# Minibinder changes against a Stenotrophomonas DUF6508 protein

The target is a DUF6508 domain-containing protein from Stenotrophomonas, and the sequence may cover only one domain.

Target sequence: MTLEPHLTREQLDCFIEYATSVLRSREAGQDVSPALEEFLAAVYAKGFVVPYDWISAYALHARDLEDAALLQSMDLDAFRRAAITHLRMDRFSEGHLKHLLQTGYFAAMAERARQLRTTLRGTP

Starting binder: MSIEELDIEKLEKIIKKYEEFYEKYKNNQKSKKMKRLLLIFELRLNALKRYLKKKKRGEGYKNKSKDDKKDVFEMVEQAEEDIEEIEEEFKKQ

All structures and binding effects here are computed rather than measured, and they may be mistaken.

## D71E, E74D and M75H

If the binder is given D71E, E74D and M75H, it will likely bind the target far worse. These positions lie on its helix 4. At the start, Asp71 forms a salt bridge with target Arg88, Glu74 rests against target Pro51, and Met75 covers target Ile55 and Phe92. The mutant has no reliable predicted placement. A polar histidine may suit that hydrophobic patch poorly, but the resized acids could also be responsible.

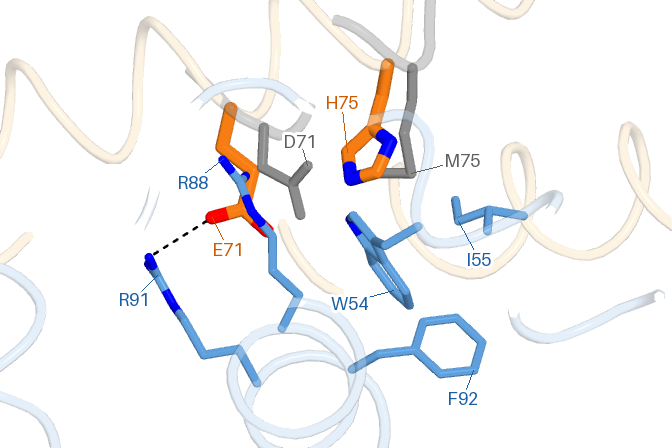
D71E and M75H near target Ile55, Arg88 and Phe92, with old side chains gray, new ones orange and target residues blue. Dashes in these pictures mark polar contacts in a single prediction; a bond that most other predictions lack is treated as absent in the text.

## R44Y and V72L

For the R44Y and V72L mutant, predicted binding is much weaker. On binder helix 2, Arg44 pairs with target Asp53, hydrogen bonds to Ser56 and lies along Ile55, while Val72 on helix 4 touches target Phe92. Tyrosine cannot form that salt bridge, and leucine needs more room than valine. With no dependable model of the complex, neither explanation can be confirmed.

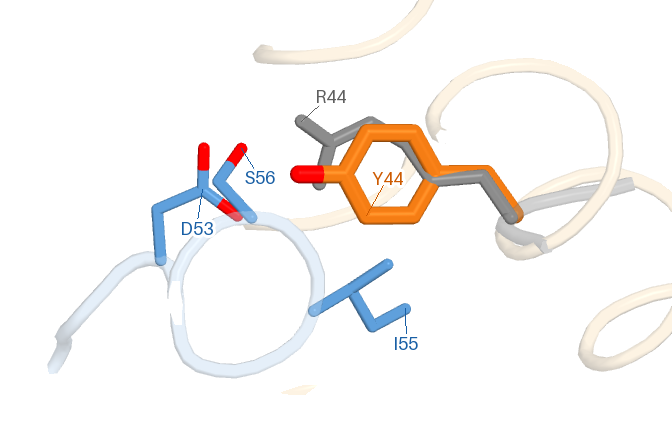
R44Y laid onto the earlier design's pose, beside target Asp53, Ile55 and Ser56.

## R44Q, K54L and D68A

Against the running best, R44Q with K54L and D68A likely loses heavily on binding. The binder gives up the charges that pair Arg44 with target Asp53 and Asp68 with target Arg91, along with the Lys54 side chain that hydrogen bonds to Arg91's backbone. The mutant's position on the target is uncertain. Removing these polar links together may be too costly, even if some are individually dispensable.

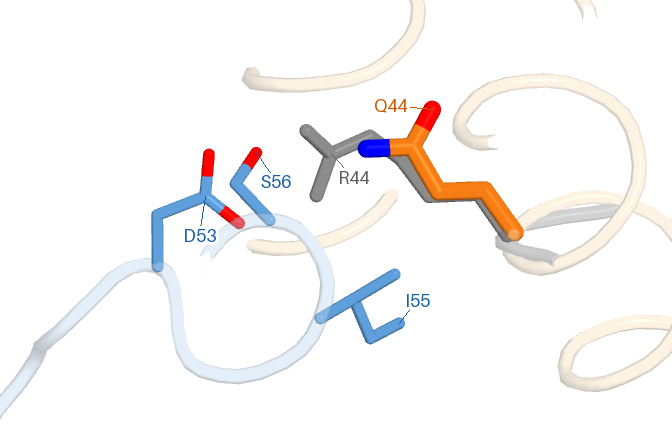
R44Q laid onto the earlier design's pose, near target Asp53, Ile55 and Ser56.

## I40V

After I40V, the binder is predicted to hold the target about as tightly as the running best does. Valine is a methylene smaller but keeps the branched shape and the helix 2 contact with target Ser56, so the extra carbon seems to add little here. Binder Lys64 also comes near the like-charged target Arg91, with no evident net cost. Ile40 stays.

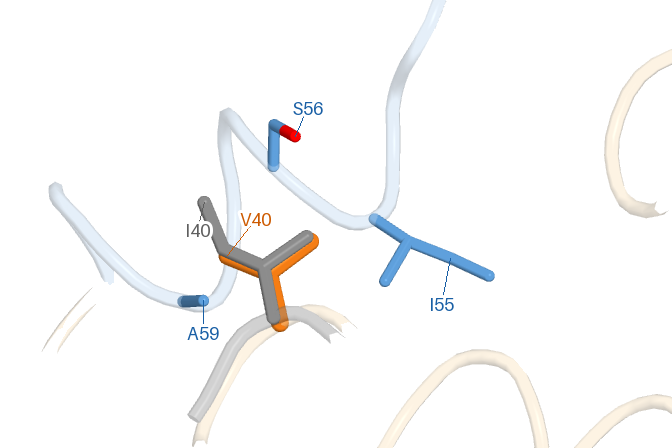
I40V beside target Ile55, Ser56 and Ala59.

## A47I

Given A47I, the binder will likely bind the target better. Ala47 on helix 2 only grazes target Ile55 and Phe92, whereas isoleucine reaches both and Trp54 too, probably filling spare room in a hydrophobic patch. Binder Ile40 also gains target Leu60, and binder Leu43 gains target Tyr58. Helix 4 gives up some contact with target Tyr44, Arg88 and Phe92. This mutant becomes the running best.

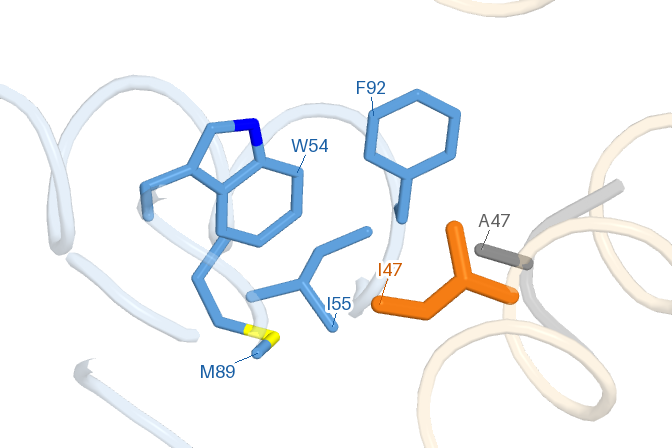
A47I among target Trp54, Ile55, Met89 and Phe92.

## R36E and R44Q

With R36E and R44Q, the modelled interface binds better. Binder Glu36 lies against target Leu60, as arginine did. Gln44 loses the links to target Asp53 and Ser56 and only brushes Ile55, but nearby binder Leu39 and Ile40 gain contact with target Leu60 and Ala59, respectively. A better seating of helix 2 may explain the gain, though neither change is tested alone. The Asp53 salt bridge appears dispensable here, and both changes carry forward.

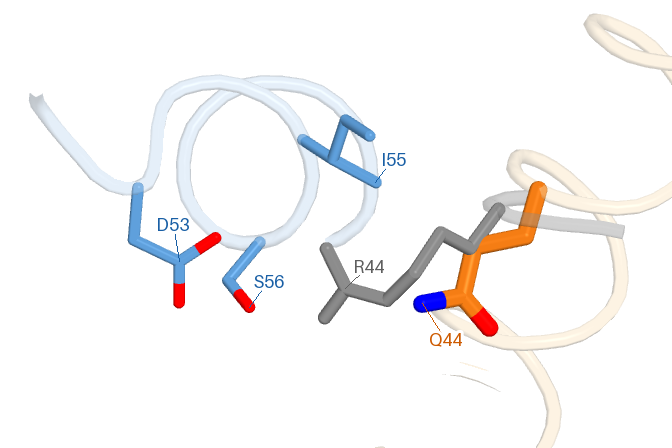
R44Q next to target Asp53, Ile55 and Ser56.

## E36Q

Against the running best, E36Q likely ties on binding. Glutamine has glutamate's shape without its charge and keeps the contact with target Leu60, which suggests that binder position 36 does not need to be negative. Elsewhere, a salt bridge between binder Asp71 and target Arg91 disappears without apparent penalty. Glu36 is retained.

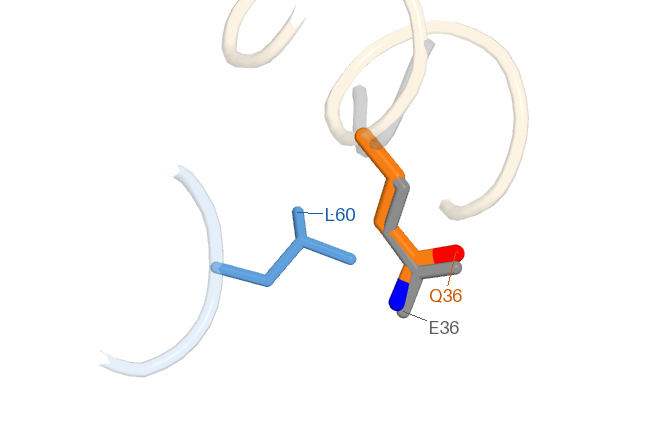
E36Q beside target Leu60.

## E36M and D68W

After E36M and D68W, the binder is expected to hold the target far more loosely than the running best does. Methionine replaces a polar residue beside target Leu60, and tryptophan replaces the acid paired with target Arg91. No trustworthy bound arrangement emerges. A bulky ring in place of that charge pair is a plausible problem, but the methionine may contribute too.

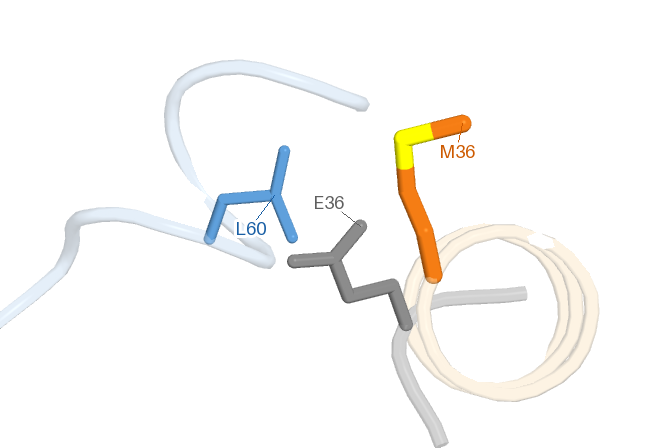
E36M with target Leu60.

## D68Y and D71N

If the binder receives D68Y and D71N, it will likely bind much worse. Its Asp68 pairs with target Arg91, and its Asp71 with both Arg88 and Arg91. In the mutant, Tyr68 lies against target Arg91 and Phe92, while Asn71 hardly reaches Arg88. The new aromatic contact apparently cannot make up for removing both acids from in front of the arginines.

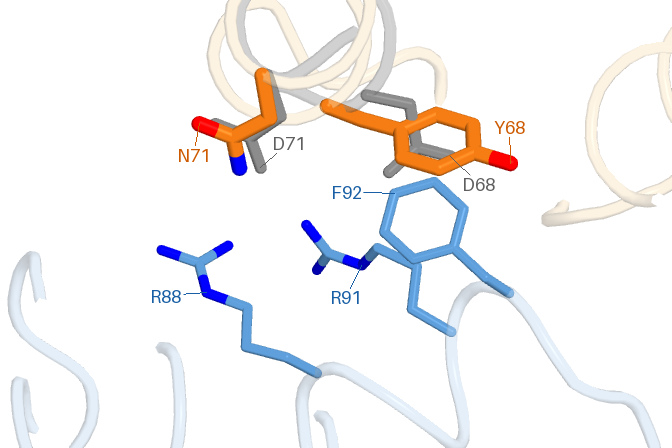
D68Y and D71N facing target Arg88, Arg91 and Phe92.

## L43K, I47V and D68Y

For the L43K, I47V and D68Y mutant, computed binding is far poorer, and the complex cannot be placed with confidence. Binder Leu43 normally nestles against target Ile55, Tyr58 and Ala59, an unfavorable setting for lysine's charge. Valine also trims the binder side chain facing target Trp54, Ile55 and Phe92, and tyrosine removes the acid facing target Arg91. Their separate effects are unknown.

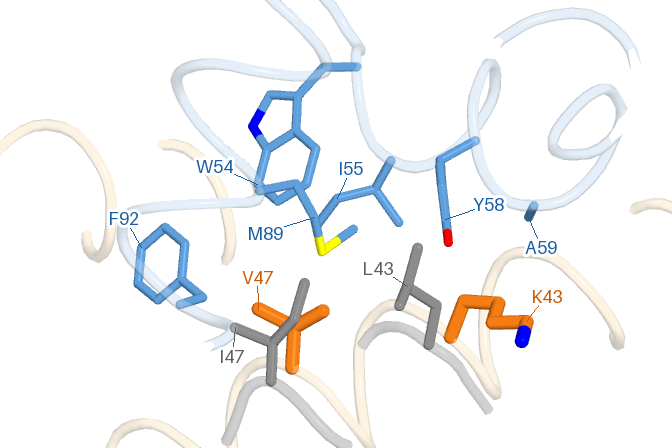
L43K and I47V near target Trp54, Ile55, Tyr58, Ala59 and Phe92.

## I40L and L43M

Against the running best, I40L with L43M likely loses by a wide margin. At binder position 40, leucine keeps target Ser56 but trades Ala59 and Leu60 for Ile55. At position 43, methionine keeps target Tyr58 and Ala59 but trades Ile55 for Met89. Both replacements are hydrophobic, so this stretch of helix 2 seems to depend on side-chain shape as well.

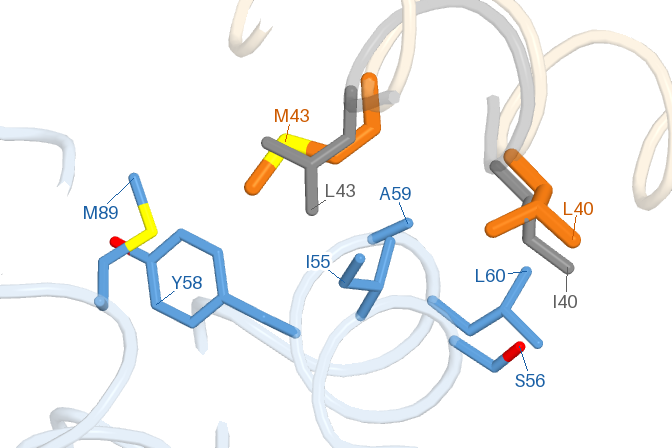
I40L and L43M along target Ile55, Ser56, Tyr58, Ala59, Leu60 and Met89.

## L39D, I40V and Q44N

After L39D, I40V and Q44N, the predicted hold on the target is looser than that of the running best. Binder Asp39 only skims target Leu60, which leucine covered, Val40 loses target Ala59, and Asn44 settles against target Ile55. Binder Arg50 and Lys54 also lose contacts with target Phe92 and Arg91, although binder Met75 gains Trp54 and Phe92. Since I40V alone was neutral earlier, the charge beside Leu60 is a reasonable but unproven suspect.

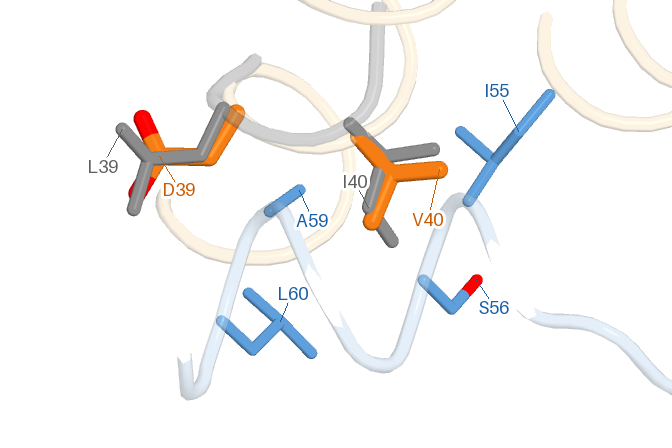
L39D and I40V near target Ser56, Ala59 and Leu60.

## V72E

Given V72E, the binder will likely bind far worse. Its Val72 sits against the ring of target Phe92, which glutamate scarcely meets. The binder shifts, and its helix 2 loses contacts with target Leu60, Ile55 and Phe92, while its Met75 picks up Phe92. A carboxylate is costly to take out of water and finds no partner in this ring, so the position probably needs a nonpolar side chain.

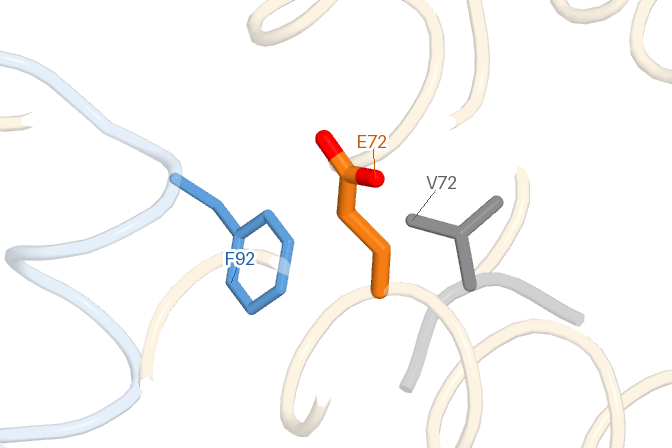
V72E beside target Phe92.

## D68E

For the D68E mutant, the interface is predicted to bind about the same. The longer binder side chain still touches target Arg91, though it no longer forms the salt bridge, and binder Arg50 slips off target Phe92. Keeping a negative charge nearby may matter more than the exact pairing geometry. Asp68 remains in the running best.

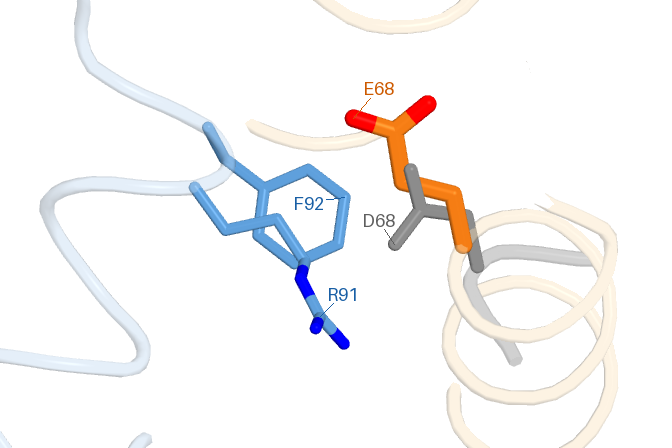
D68E near target Arg91 and Phe92.

## M75I and E77L

Against the running best, M75I with E77L likely wins on binding. Binder Ile75 touches target Ile55 just as methionine did, and position 77 has no consistent target contact before or after, so the contacts do not explain the gain. Isoleucine's lower flexibility could help, as could an effect of leucine on helix 4 itself. Both changes are kept.

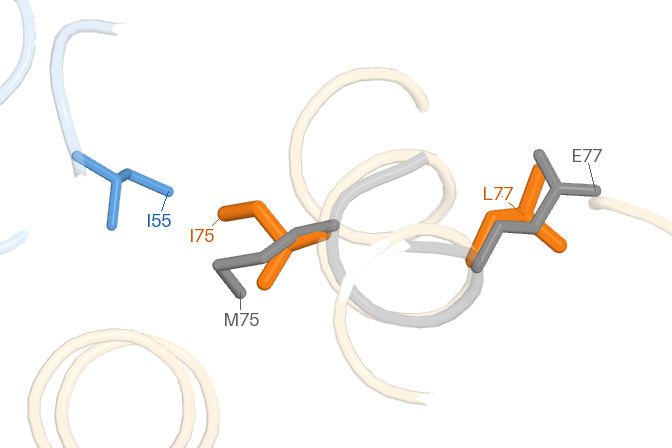
M75I beside target Ile55.

## L43V, Y51R and D67N

After L43V, Y51R and D67N, the binder's predicted hold is far looser than that of the running best, with no convincing bound model. Valine shortens the binder side chain that spans target Ile55, Tyr58 and Ala59. Binder Tyr51 and Asp67 make only glancing contact with target Phe92 and Arg91, respectively, but replacing them makes the binder more positive near the target's arginines. Either effect could contribute.

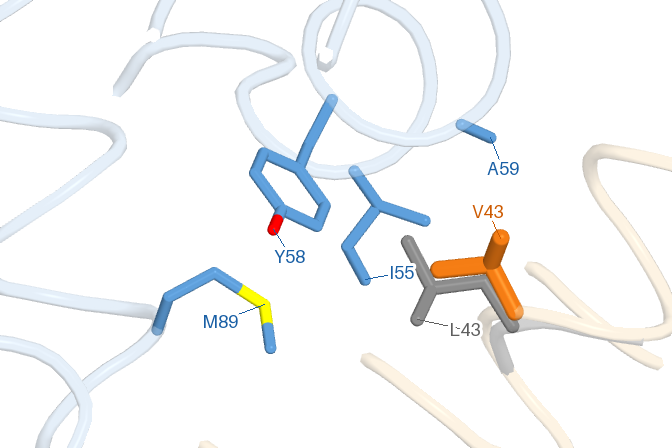
L43V laid onto the earlier design's pose, among target Ile55, Tyr58, Ala59 and Met89.

## E36I

If the binder is given E36I, it will likely bind much worse. Isoleucine still touches target Leu60, but binder Ile40 loses that contact. Binder Leu39 gains target Ala59, and binder Arg50 hydrogen bonds to the backbone of target Phe92. These modest rearrangements hardly explain so large a drop. Together with the E36Q tie, the result suggests that position 36 prefers a polar side chain despite its hydrophobic neighbor on the target.

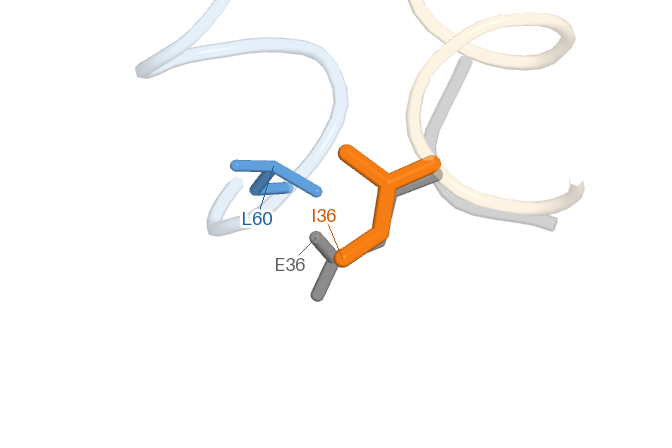
E36I next to target Leu60.

## L43I and V72A

With L43I and V72A, the modelled interface binds far worse. Binder Ile43 retains target Ile55 and Ala59 but misses Tyr58, and Ala72 no longer reaches target Phe92. Binder Leu39 moves from target Leu60 to Ala59, and binder Arg50 swaps its hydrogen bond from target Ser93 to the Phe92 backbone. Thinner hydrophobic contact on both helices probably accounts for the loss.

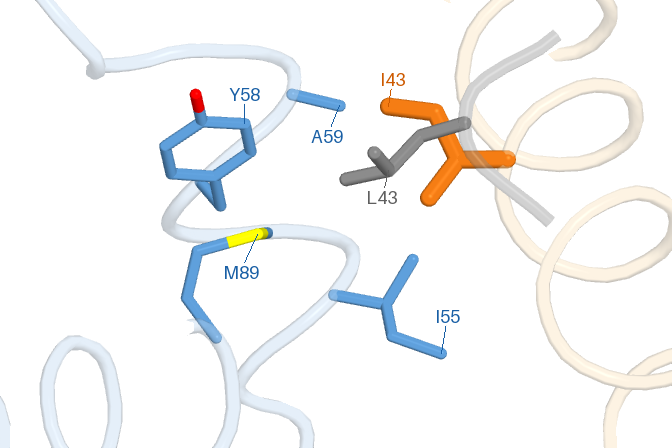
L43I among target Ile55, Tyr58, Ala59 and Met89.

## Q44R, I47T and D71Q

Against the running best, Q44R with I47T and D71Q likely wins on binding. Binder Arg44 restores the salt bridge to target Asp53, and Thr47, branched like isoleucine, keeps contact with target Trp54, Ile55 and Phe92. Binder Gln71 gives up its salt bridge to target Arg88 but stays against Arg88 and Phe92 and hydrogen bonds to Trp54.

Binder Asp67 takes over the pairing with Arg88, and binder Tyr51 closes on Phe92, while contacts with target Leu60 and Ser93 are lost from binder Leu39 and Arg50. The gain may come from adding polar links while preserving the hydrophobic center, but no single change can be credited. All three are kept.

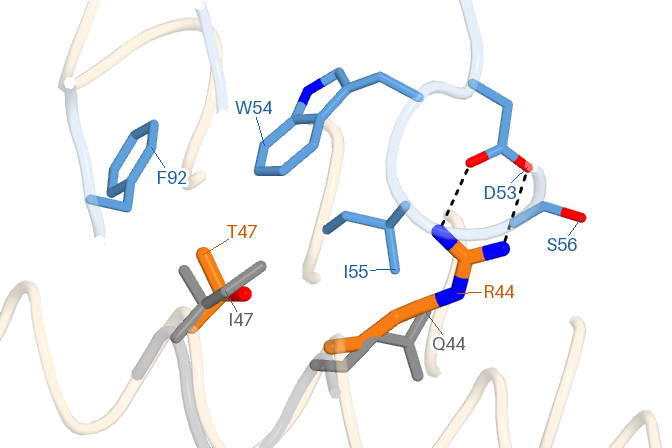
Q44R and I47T near target Asp53, Trp54, Ile55, Ser56 and Phe92.

## The resulting design

The best design overall carries R36E, A47T, D71Q, M75I and E77L relative to the start, with position 44 back to arginine. Its interface is modelled with confidence, and it is predicted to bind far better than the starting binder.

Final binder: MSIEELDIEKLEKIIKKYEEFYEKYKNNQKSKKMKELLLIFELRLNTLKRYLKKKKRGEGYKNKSKDDKKQVFEIVLQAEEDIEEIEEEFKKQ

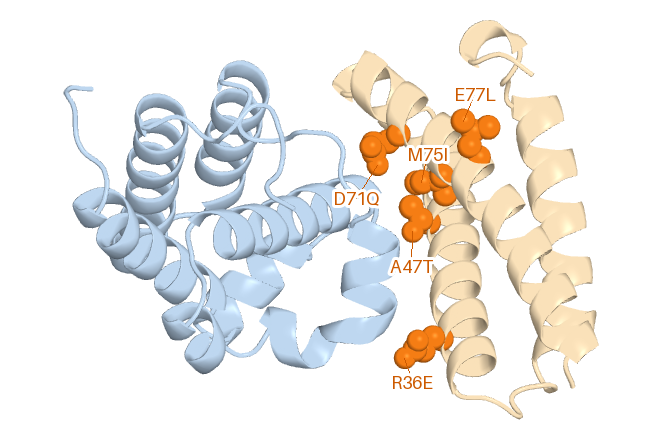
The whole final complex, with the target pale blue, the binder pale orange and side chains that differ from the start as orange spheres.

## What the target wants from a binder

The predictions favor close coverage of the target's hydrophobic surface at Trp54, Ile55, Tyr58, Ala59, Leu60 and Phe92. On binder helix 2, that means isoleucine at 40 (valine ties in the starting design), leucine at 43, and a branched residue larger than alanine, such as isoleucine or threonine, at 47. Tyr51 and, on helix 4, Val72 and Ile75 complete the cover. Every mutant that replaces Leu43 or Val72 fares much worse, although only V72E is tested alone.

Around this center, the predictions favor polar side chains: glutamate or glutamine at binder position 36, and an acid at 68 facing target Arg91. Binder Arg44 toward target Asp53, Gln71 toward Trp54 and Asp67 toward Arg88 work as a set, though glutamine at 44 and aspartate at 71 also appear in improved designs.

They argue against a charge at binder position 72, and probably at 39 or 43, and against isoleucine at 36. Aromatic residues at 68 and removal of several charged contacts without replacement also look unfavorable, on evidence from combined changes only.